# An antibody Fv against a PAS fold protein from Chitinophaga

A tryptophan, with its broad ring and hydrogen-bonding nitrogen, is the most distinctive residue on the face of the target that concerns us. The target is a PAS fold-containing protein from Chitinophaga, possibly just one domain of it. This face combines short helical stretches with loops rich in valines and acidic residues.

Target sequence: MDSKELFINGGETGQMMHIYQWKNNIIGTPDTWPPHLRTCVRIMLTSVQPMFIWWGEQFIHLYNDAFIPFAGKGHPAIMGRPAAEIWPDEWGRLSPVATAAVVENAGSFIKSSYFLLKKEEDTEELSYAFSYSPIIGPDNIVDGLLCVYNNYLNPIMGHRETLEVPVVENPEDVDLSTRLGK

Starting Fv: VH: EVQLVESGGGLVQPGGSLRLSCAASGFTFSDYNFNWVRQAPGKGLEWVSYINDNGNRIYYADSVKGRFTISRDNAKNSLYLQMNSLRAEDTAVYYCAREPEYAFGVPNPDDRSYWGQGTLVTVSS VL: DIVMTQSPLSLPVTPGEPASISCRSSQSLRIFKSYNKLDWYLQKPGQSPQLLIYLGSNRASGVPDRFSGSGSGTDFTLKISRVEAEDVGVYYCMQSINGGTFGQGTRLEIK

Computed backbone of the complex, before any changes:
């Protein structure tokens, strides 16, 4: 996919990524990006749902227009930056969850994980749940996370800080009747 | 000082039950994942079960699936292993072990791993 | 299930000499291109196990720099550059990508 075709019709964030000075970025220029990153970027940029990508070990942050309200005043400066630099006060809480998603989904079972992201500009303790999916390359190595806003958790939870997350036992041996029996 | 103290071991007949506890102190218990690991007399280490920090990720060794249940109570800083339908081959010293916390993008991860002293479970008639 | 195979199972070493322990997994343990979910533990006589190496090659805090881990994918090596008397014990590799599995252990002895 040509670099121009990668970002076309991607809104404000697509245009930003098109003109971004990628030669100075650790993830390199778009013509060097692997196919699985390019595909995920295209999906993200054309989605109406808030989405972001955390790419590589530094979790380089790429996002779409629908995510801009979550970025707040950090937009547009946070595009292409490591997640630890974007949310320095929250990264101690976010990093273990993101790391676990990479580690747990590198095995034989792949599933989305959830974490809560507080909006920095709000004085209320609002939490936003993003599910994220591993982006796996052709060598079966997880190279990043594709993250999507999960509205299901936000309306149900209201202003609660707690997150109800399904318990997953060994995937081959999960028996829902046993779990429901207590 | 980080401490993990196992308790609840003892002698039990085959088919019996025991509940092991691991009391944690000296760190924020809710930040860490845990394993139960056992060692039969004169034998090597055998991983038994894993539970993550909020309890929504749980794994069991095939040898204990359906018989053992791991749980945690973050308010009491305690890890548990409920062992049912015990067999002679379950005879071992049982350790609770705090998994090291490694997180990508963090300059100084907590890379220390702590194990308790173990509690002996003997299953015999 | 991931099978972990250690070699050798018994390792007599003269003090001051190097030692090397091999660990092979039945499946790749790689996460990101730089890391592997493979840990090394030492159980000294009469003691609980202690972590030496995590994520394939990272030395845990307080572990002497004579210990090093290397390898990737399915093949891993623990090296001790100069064996000391306090290094006696049983060494285990462990995968933690899908639950957990220990290798059989390698007993290091001073001859």
């Amino acid at each position: 996919m040509d670099s121009k075709e990668l970002f076309i019709n991607g809104g404000e964030t697509g245009q930003m990524m098109h003109i971004y000075q990628w030669k100075n970025n650790i993830i390199g220029t778009p013509d060097t990006w692997p196919p699985h990153l390019r595909t995920c970027v295209r999906i993200m940029l054309t989605s109406v749902q808030p989405m972001f990508i955390w790419w590589g070990e530094q979790f380089i942050h790429l996002y779409n227009d629908a995510f801009i309200p979550f970025a707040g005043k950090g937009h547009p400066a946070i595009m292409g930056r490591p997640a630890a630099e974007i949310w320095p006060d929250e990264w101690g809480r976010l990093s273990p969850v993101a790391t676990a998603a990479v580690v747990e989904n590198a095995g034989s079972f792949i599933k989305s994980s959830y974490f809560l992201l507080k909006k920095e500009e709000d004085t209320e303790e609002l939490s936003y749940a993003f599910s994220y999916s591993p982006i796996i390359g052709p060598d079966n190595i997880v190279d990043g996370l594709l993250c999507v806003y999960n509205n299901y958790l936000n309306p149900i939870m209201g202003h609660r800080e707690t997150l109800e997350v399904p318990v997953v036992e060994n995937p081959e041996d999960v028996d829902l009747s046993t779990r429901l029996g207590k | 000082e980080v401490q993990l103290v196992e308790s609840g071991g003892g002698l039990v007949q085959p088919g019996g039950s025991l509940r092991l506890s691991c009391a944690a102190s000296g760190f924020t218990f809710s930040d860490y994942n845990f394993n139960w690991v056992r060692q039969a007399p004169g034998k090597g280490l055998e991983w038994v079960s894993y539970i993550n920090d909020n309890g929504n990720r749980i794994y069991y060794a095939d040898s204990v699936k359906g018989r053992f249940t791991i749980s945690r109570d973050n308010a009491k800083n305690s890890l548990y292993l409920q062992m049912n339908s015990l067999r002679a081959e379950d005879t071992a010293v049982y350790y609770c072990a705090r998994e090291p916390e490694y997180a990508f993008g963090v300059p100084n991860p907590d890379d220390r791993s702590y194990w308790g002293q173990g509690t002996l479970v003997t299953v015999s008639s | 299930d991931i099978v972990m195979t250690q070699s050798p199972l018994s390792l007599p070493v003269t003090p001051g000499e190097p030692a090397s322990i091999s660990c092979r997994s039945s499946q790749s343990l790689r996460i990101f291109k730089s890391y592997n979910k493979l840990d090394w533990y030492l159980q000294k006589p009469g003691q609980s196990p202690q972590l030496l190496i995590y994520l394939g090659s990272n030395r845990a805090s307080g572990v002497p720099d004579r210990f090093s881990g290397s390898g990737s994918g399915t093949d891993f090596t623990l090296k001790i550059s100069r064996v000391e008397a306090e290094d006696v014990g049983v060494y285990y590799c462990m995968q933690s990508i899908n639950g957990g599995t220990f290798g059989q252990g390698t007993r290091l002895e001073i001859k």

Numbering runs sequentially along each chain and follows no antibody scheme. Binder residues carry VH or VL, and residues without a chain label belong to the target. All the structures are computed models, so every effect on binding is a prediction and none is a measurement.

Each mutant is compared with the parent sequence, meaning the best design so far. At the outset that is the starting Fv, which the modelling cannot place on the target with confidence.

## Around the CDR loops

VH A103→H, in CDR-H3, is predicted to bind more loosely than the parent sequence. A methyl group gives way to a larger, polar ring, which needs both room and a hydrogen-bonding partner. Neither version has a dependable placement, so we cannot say which need goes unmet. The alanine stays.

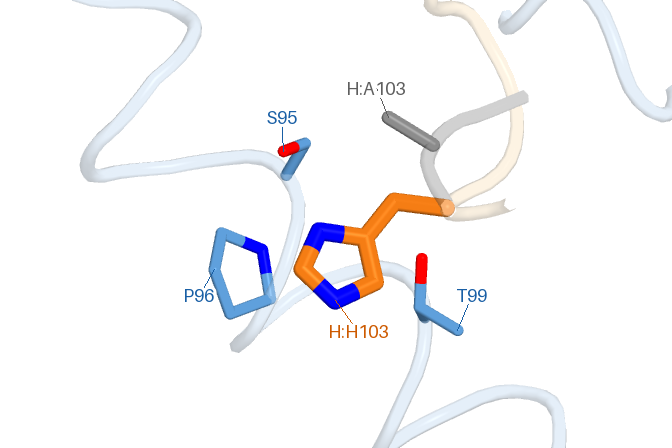
VH A103→H near target S95, P96 and T99, with the old side chain in gray, the new one in orange and target residues in blue. Each close-up shows one of several predicted models, with close polar atoms joined by dashes; only those that persist from model to model count as bonds in the text.

In comparison with the parent sequence, the mutant carrying VL S34→Y shows a predicted loss of affinity. This CDR-L1 mutation keeps a hydroxyl but moves it far from the backbone, on the end of a ring. The extra bulk may be unwelcome, although the docking remains too uncertain to show it, and the serine is retained.

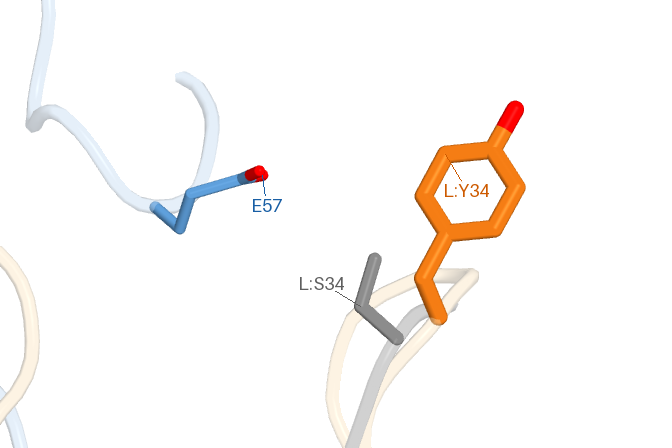
VL S34→Y beside target E57.

With VH Y102→D, back in CDR-H3, the complex is expected to form less readily. An aromatic surface is replaced by a short carboxylate, which is costly to bury and may be a poor match for an acidic target. With no reliable model of either complex, that is only a guess. The tyrosine remains.

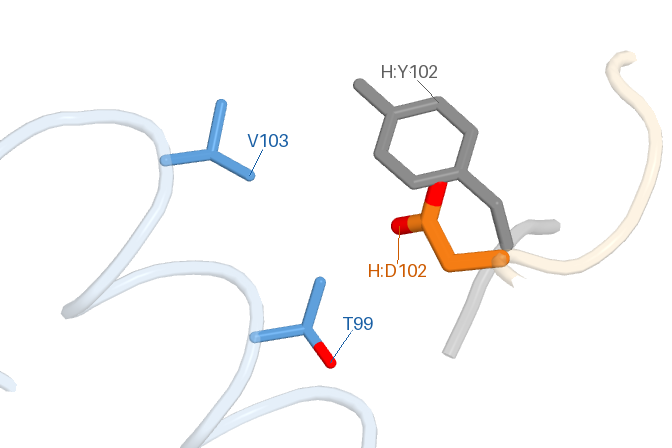
VH Y102→D with target T99 and V103.

VL R30→Y produces looser predicted binding than the parent sequence. CDR-L1 gives up a flexible, positively charged side chain for a stiffer, neutral one. The Fv still finds no convincing position on the target, so no particular contact accounts for the decline, and the mutation is dropped.

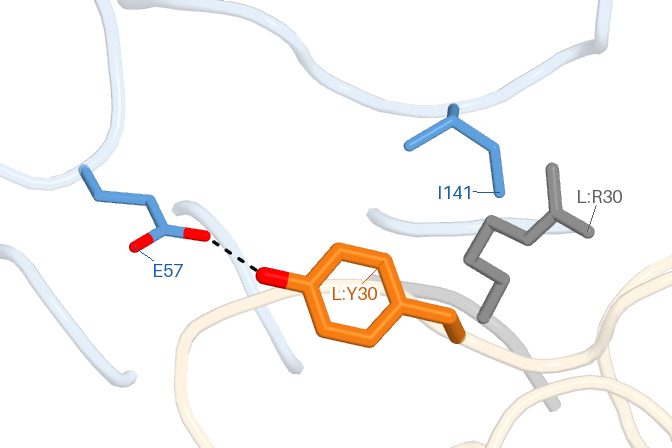
VL R30→Y with target E57 and I141.

The mutant carrying VH R57→V also shows a loss of computed affinity. The short, branched valine has neither the reach nor the charge of this CDR-H2 arginine. Either could matter against a surface with many carboxylates, but both placements are unresolved. The arginine is kept.

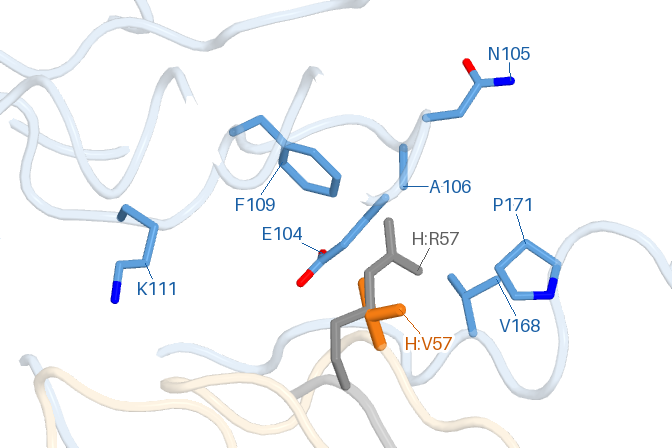
VH R57→V among target residues including E104, A106, V168 and P171.

If the binder takes VH Y59→H, the complex is predicted to form about as readily as before. The smaller ring at this CDR-H2 position makes no consistent contact with the target, and the parent offers no trustworthy pose for comparison. With nothing gained, the parent sequence stands.

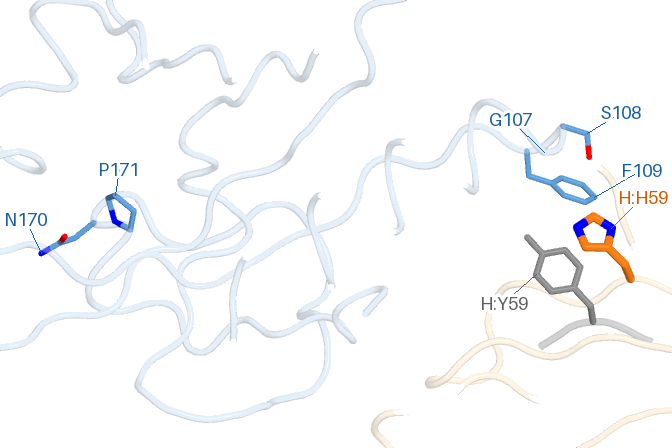
VH Y59→H near target F109, N170 and P171.

VL R30→F, set against the parent sequence, gives weaker predicted binding and is discarded. Again the docking is uncertain before and after. Since phenylalanine and tyrosine both fall short here, the hydroxyl is unlikely to be the problem. I would suspect the loss of the arginine's charge or flexibility.

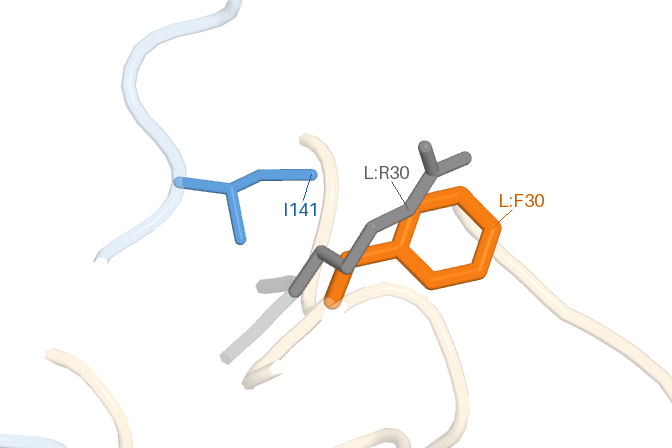
VL R30→F next to target I141.

## The middle of CDR-H3

Relative to the parent sequence, the mutant carrying VH G105→N shows a large predicted gain in affinity. Where the glycine version had no settled pose, the asparagine now rests against target W91 and makes a backbone hydrogen bond to it.

Glycine could in principle make the same backbone bond, so the amide is probably not the whole explanation. A side chain adds surface against the tryptophan and also restricts the backbone, which may hold the loop in a shape that fits. This mutant becomes the parent sequence.

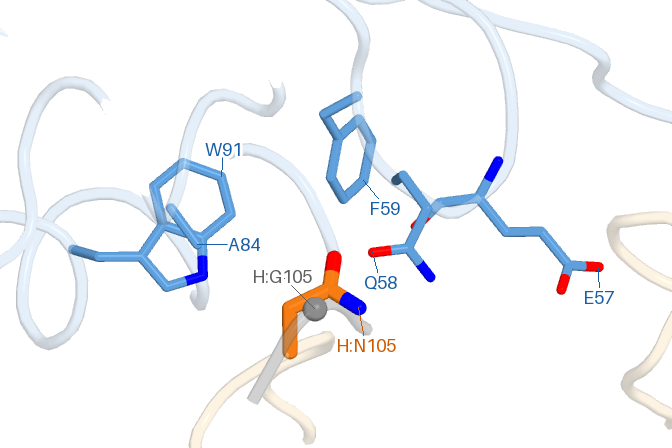
VH G105→N with target W91, A84, F59, Q58 and E57.

With VH F104→S next door, the complex is expected to form far less readily. In the parent, the phenylalanine lies against target F59, T99 and V102, while its backbone hydrogen-bonds to W91, S95 and T99. The serine mutant can no longer be placed with confidence.

Serine has the same backbone groups but cannot cover that largely nonpolar patch. The likely reading is that the ring anchors the loop and keeps those hydrogen bonds in register. The phenylalanine stays.

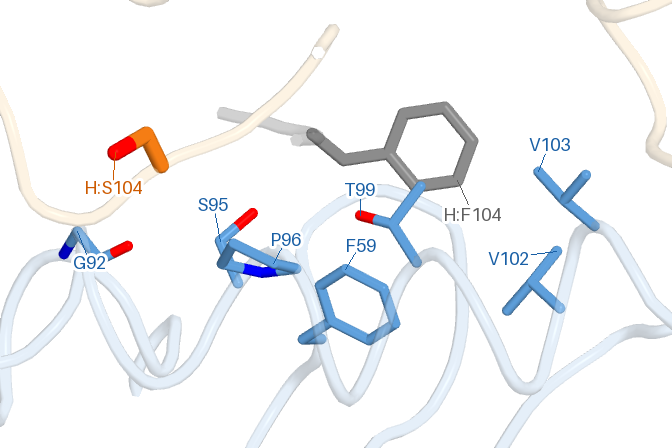
VH F104→S, laid onto the parent's pose, with target residues including F59, S95, T99 and V102.

VH E101→M produces predicted binding roughly equivalent to that of the parent sequence. Glutamate and methionine both lean on target P96. A proline ring offers mainly hydrocarbon surface, which the methylenes of either side chain can meet, so the charge appears to matter little. The mutation is not carried forward.

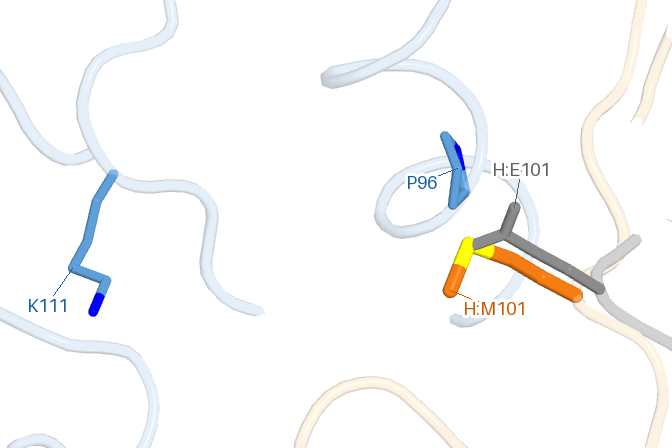
VH E101→M with target P96 and K111.

## CDR-L1 and CDR-H3

Compared with the parent sequence, the mutant carrying VL F32→M shows a clear gain in predicted affinity. The CDR-L1 phenylalanine touches target G56, E57, F59, V102, V142 and D143. Methionine keeps E57, V102 and V142 and lets the others go.

A shorter list of contacts therefore goes with the better design, and the contacts alone do not explain why. Perhaps a flexible thioether settles against the valines more easily than a rigid ring can in this partly acidic setting. The methionine joins VH N105 in the new parent sequence.

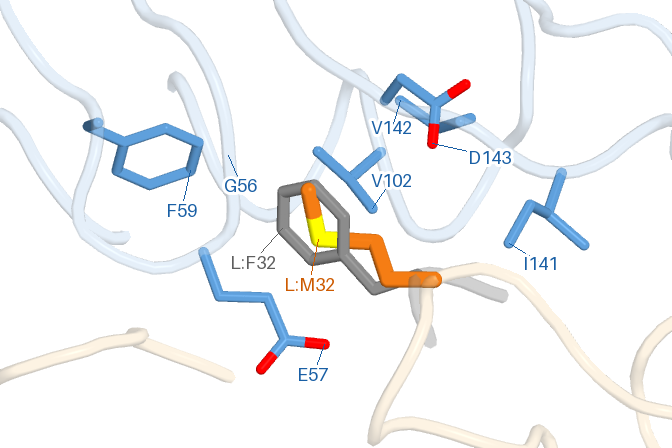
VL F32→M with target residues including E57, F59, V102, V142 and D143.

If the binder reverts through VH N105→G, its complex is predicted to form much less readily. The asparagine's backbone hydrogen bond to W91 disappears, and glycine only grazes W91 and A84. Further along the loop, VH E101 loses its contact with P96.

An effect several residues away supports the idea that this position shapes CDR-H3 as a whole. VL M32 evidently cannot make up for the loss, and the asparagine is retained.

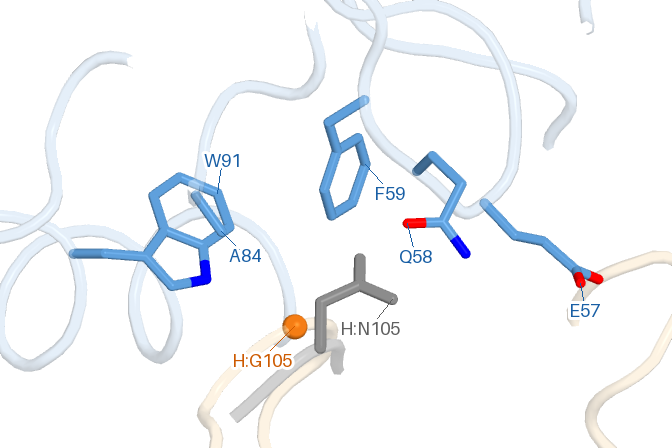
VH N105→G with target W91, A84, F59, Q58 and E57.

## CDR-H2 and its neighbours

VH Y50→W gives much the same predicted binding as the parent sequence. The tyrosine, at the base of CDR-H2, only brushes target E104, and the tryptophan has no persistent contact of its own.

Elsewhere, VH N33 gains a hydrogen bond to E104, VH Y60 comes against E169, and VH K65 against N170. The larger ring may be nudging its neighbours, but the rearrangement brings no net benefit, so the tyrosine stays.

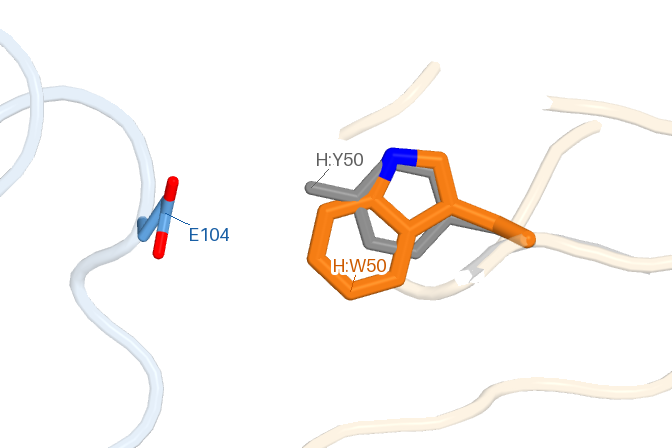
VH Y50→W near target E104.

Against the parent sequence, the mutant carrying VH Y59→F shows essentially no change in computed affinity. The tyrosine lies on target N170 and P171, whereas phenylalanine keeps no stable contact. VH I58 also loses its packing on E169 and its main-chain hydrogen bond with N170, and VH K65 loses a salt bridge with D173.

That is a lot of change for one hydroxyl, and it costs surprisingly little. Together with the neutral histidine mutant, it suggests that this edge of the interface is loosely held. The parent sequence is unchanged.

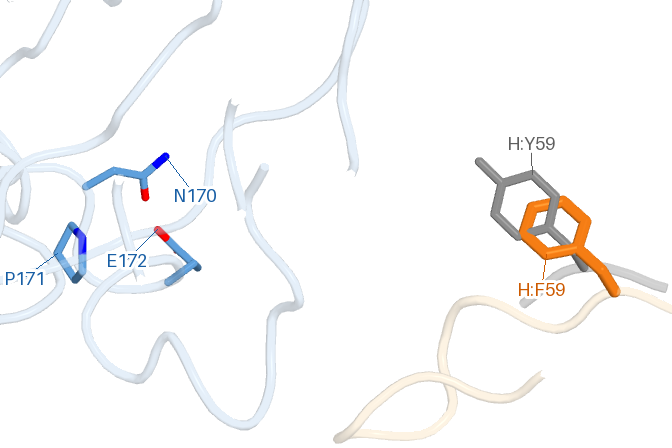
VH Y59→F with target N170, P171 and E172.

With VH G55→L, the complex is expected to form about as readily as the parent's. The glycine makes a glancing contact with target V167, and the leucine finds no lasting partner. Main-chain hydrogen bonds from VH N56 to V168, and from VH I58 to V168 and N170, are lost.

Replacing glycine may alter the CDR-H2 turn enough to disturb this pairing. The neutral outcome again implies that the pairing contributes little or is offset elsewhere. The mutation is not adopted.

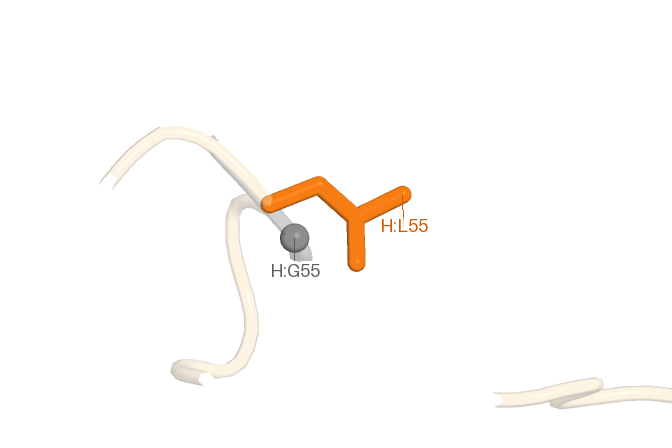
VH G55→L, with no target residue close enough to be drawn.

## The assembled interface

The best design overall carries VH G105→N and VL F32→M. It is predicted to bind far better than the starting Fv, and its interface is modelled with confidence.

Final Fv: VH: EVQLVESGGGLVQPGGSLRLSCAASGFTFSDYNFNWVRQAPGKGLEWVSYINDNGNRIYYADSVKGRFTISRDNAKNSLYLQMNSLRAEDTAVYYCAREPEYAFNVPNPDDRSYWGQGTLVTVSS VL: DIVMTQSPLSLPVTPGEPASISCRSSQSLRIMKSYNKLDWYLQKPGQSPQLLIYLGSNRASGVPDRFSGSGSGTDFTLKISRVEAEDVGVYYCMQSINGGTFGQGTRLEIK

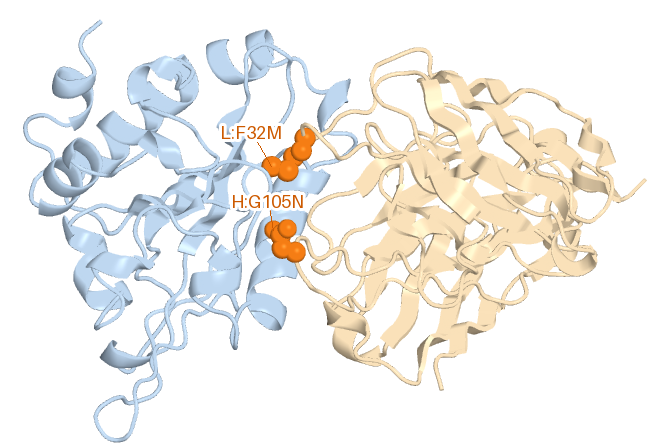
The final complex, with the target in pale blue, the binder in pale orange and the side chains that differ from the start as orange spheres.

## What this target wants

Above all, the predictions favor a well-ordered CDR-H3 against the helical stretch from W91 to V103. VH F104 supplies a large hydrophobic ring for F59, T99 and V102, and VH N105 supports backbone hydrogen bonding to W91. Serine at the first position and glycine at the second are the substitutions most clearly to avoid. VH A103 and VH Y102 meet P96 and V103 respectively, consistent with a preference for a small residue and an aromatic one. VH 101 accepts glutamate or methionine.

In CDR-L1, the models prefer flexible methionine to phenylalanine at VL 32, beside V102 and V142. VL S34 hydrogen-bonds to E57, VL R30 lies on I141, and VL I31 pairs its backbone with V142. The aromatic replacements tried at VL 30 and VL 34 are disfavored, though these results, like those at VH 57, 102 and 103, come from designs without a reliable pose.

In CDR-H2, the predictions favor keeping VH R57, which forms a salt bridge with E104 in the final model. The neighbouring contacts along V165 to D173 look more negotiable, since the mutations tried at VH 50, 55 and 59 leave predicted affinity about where it was.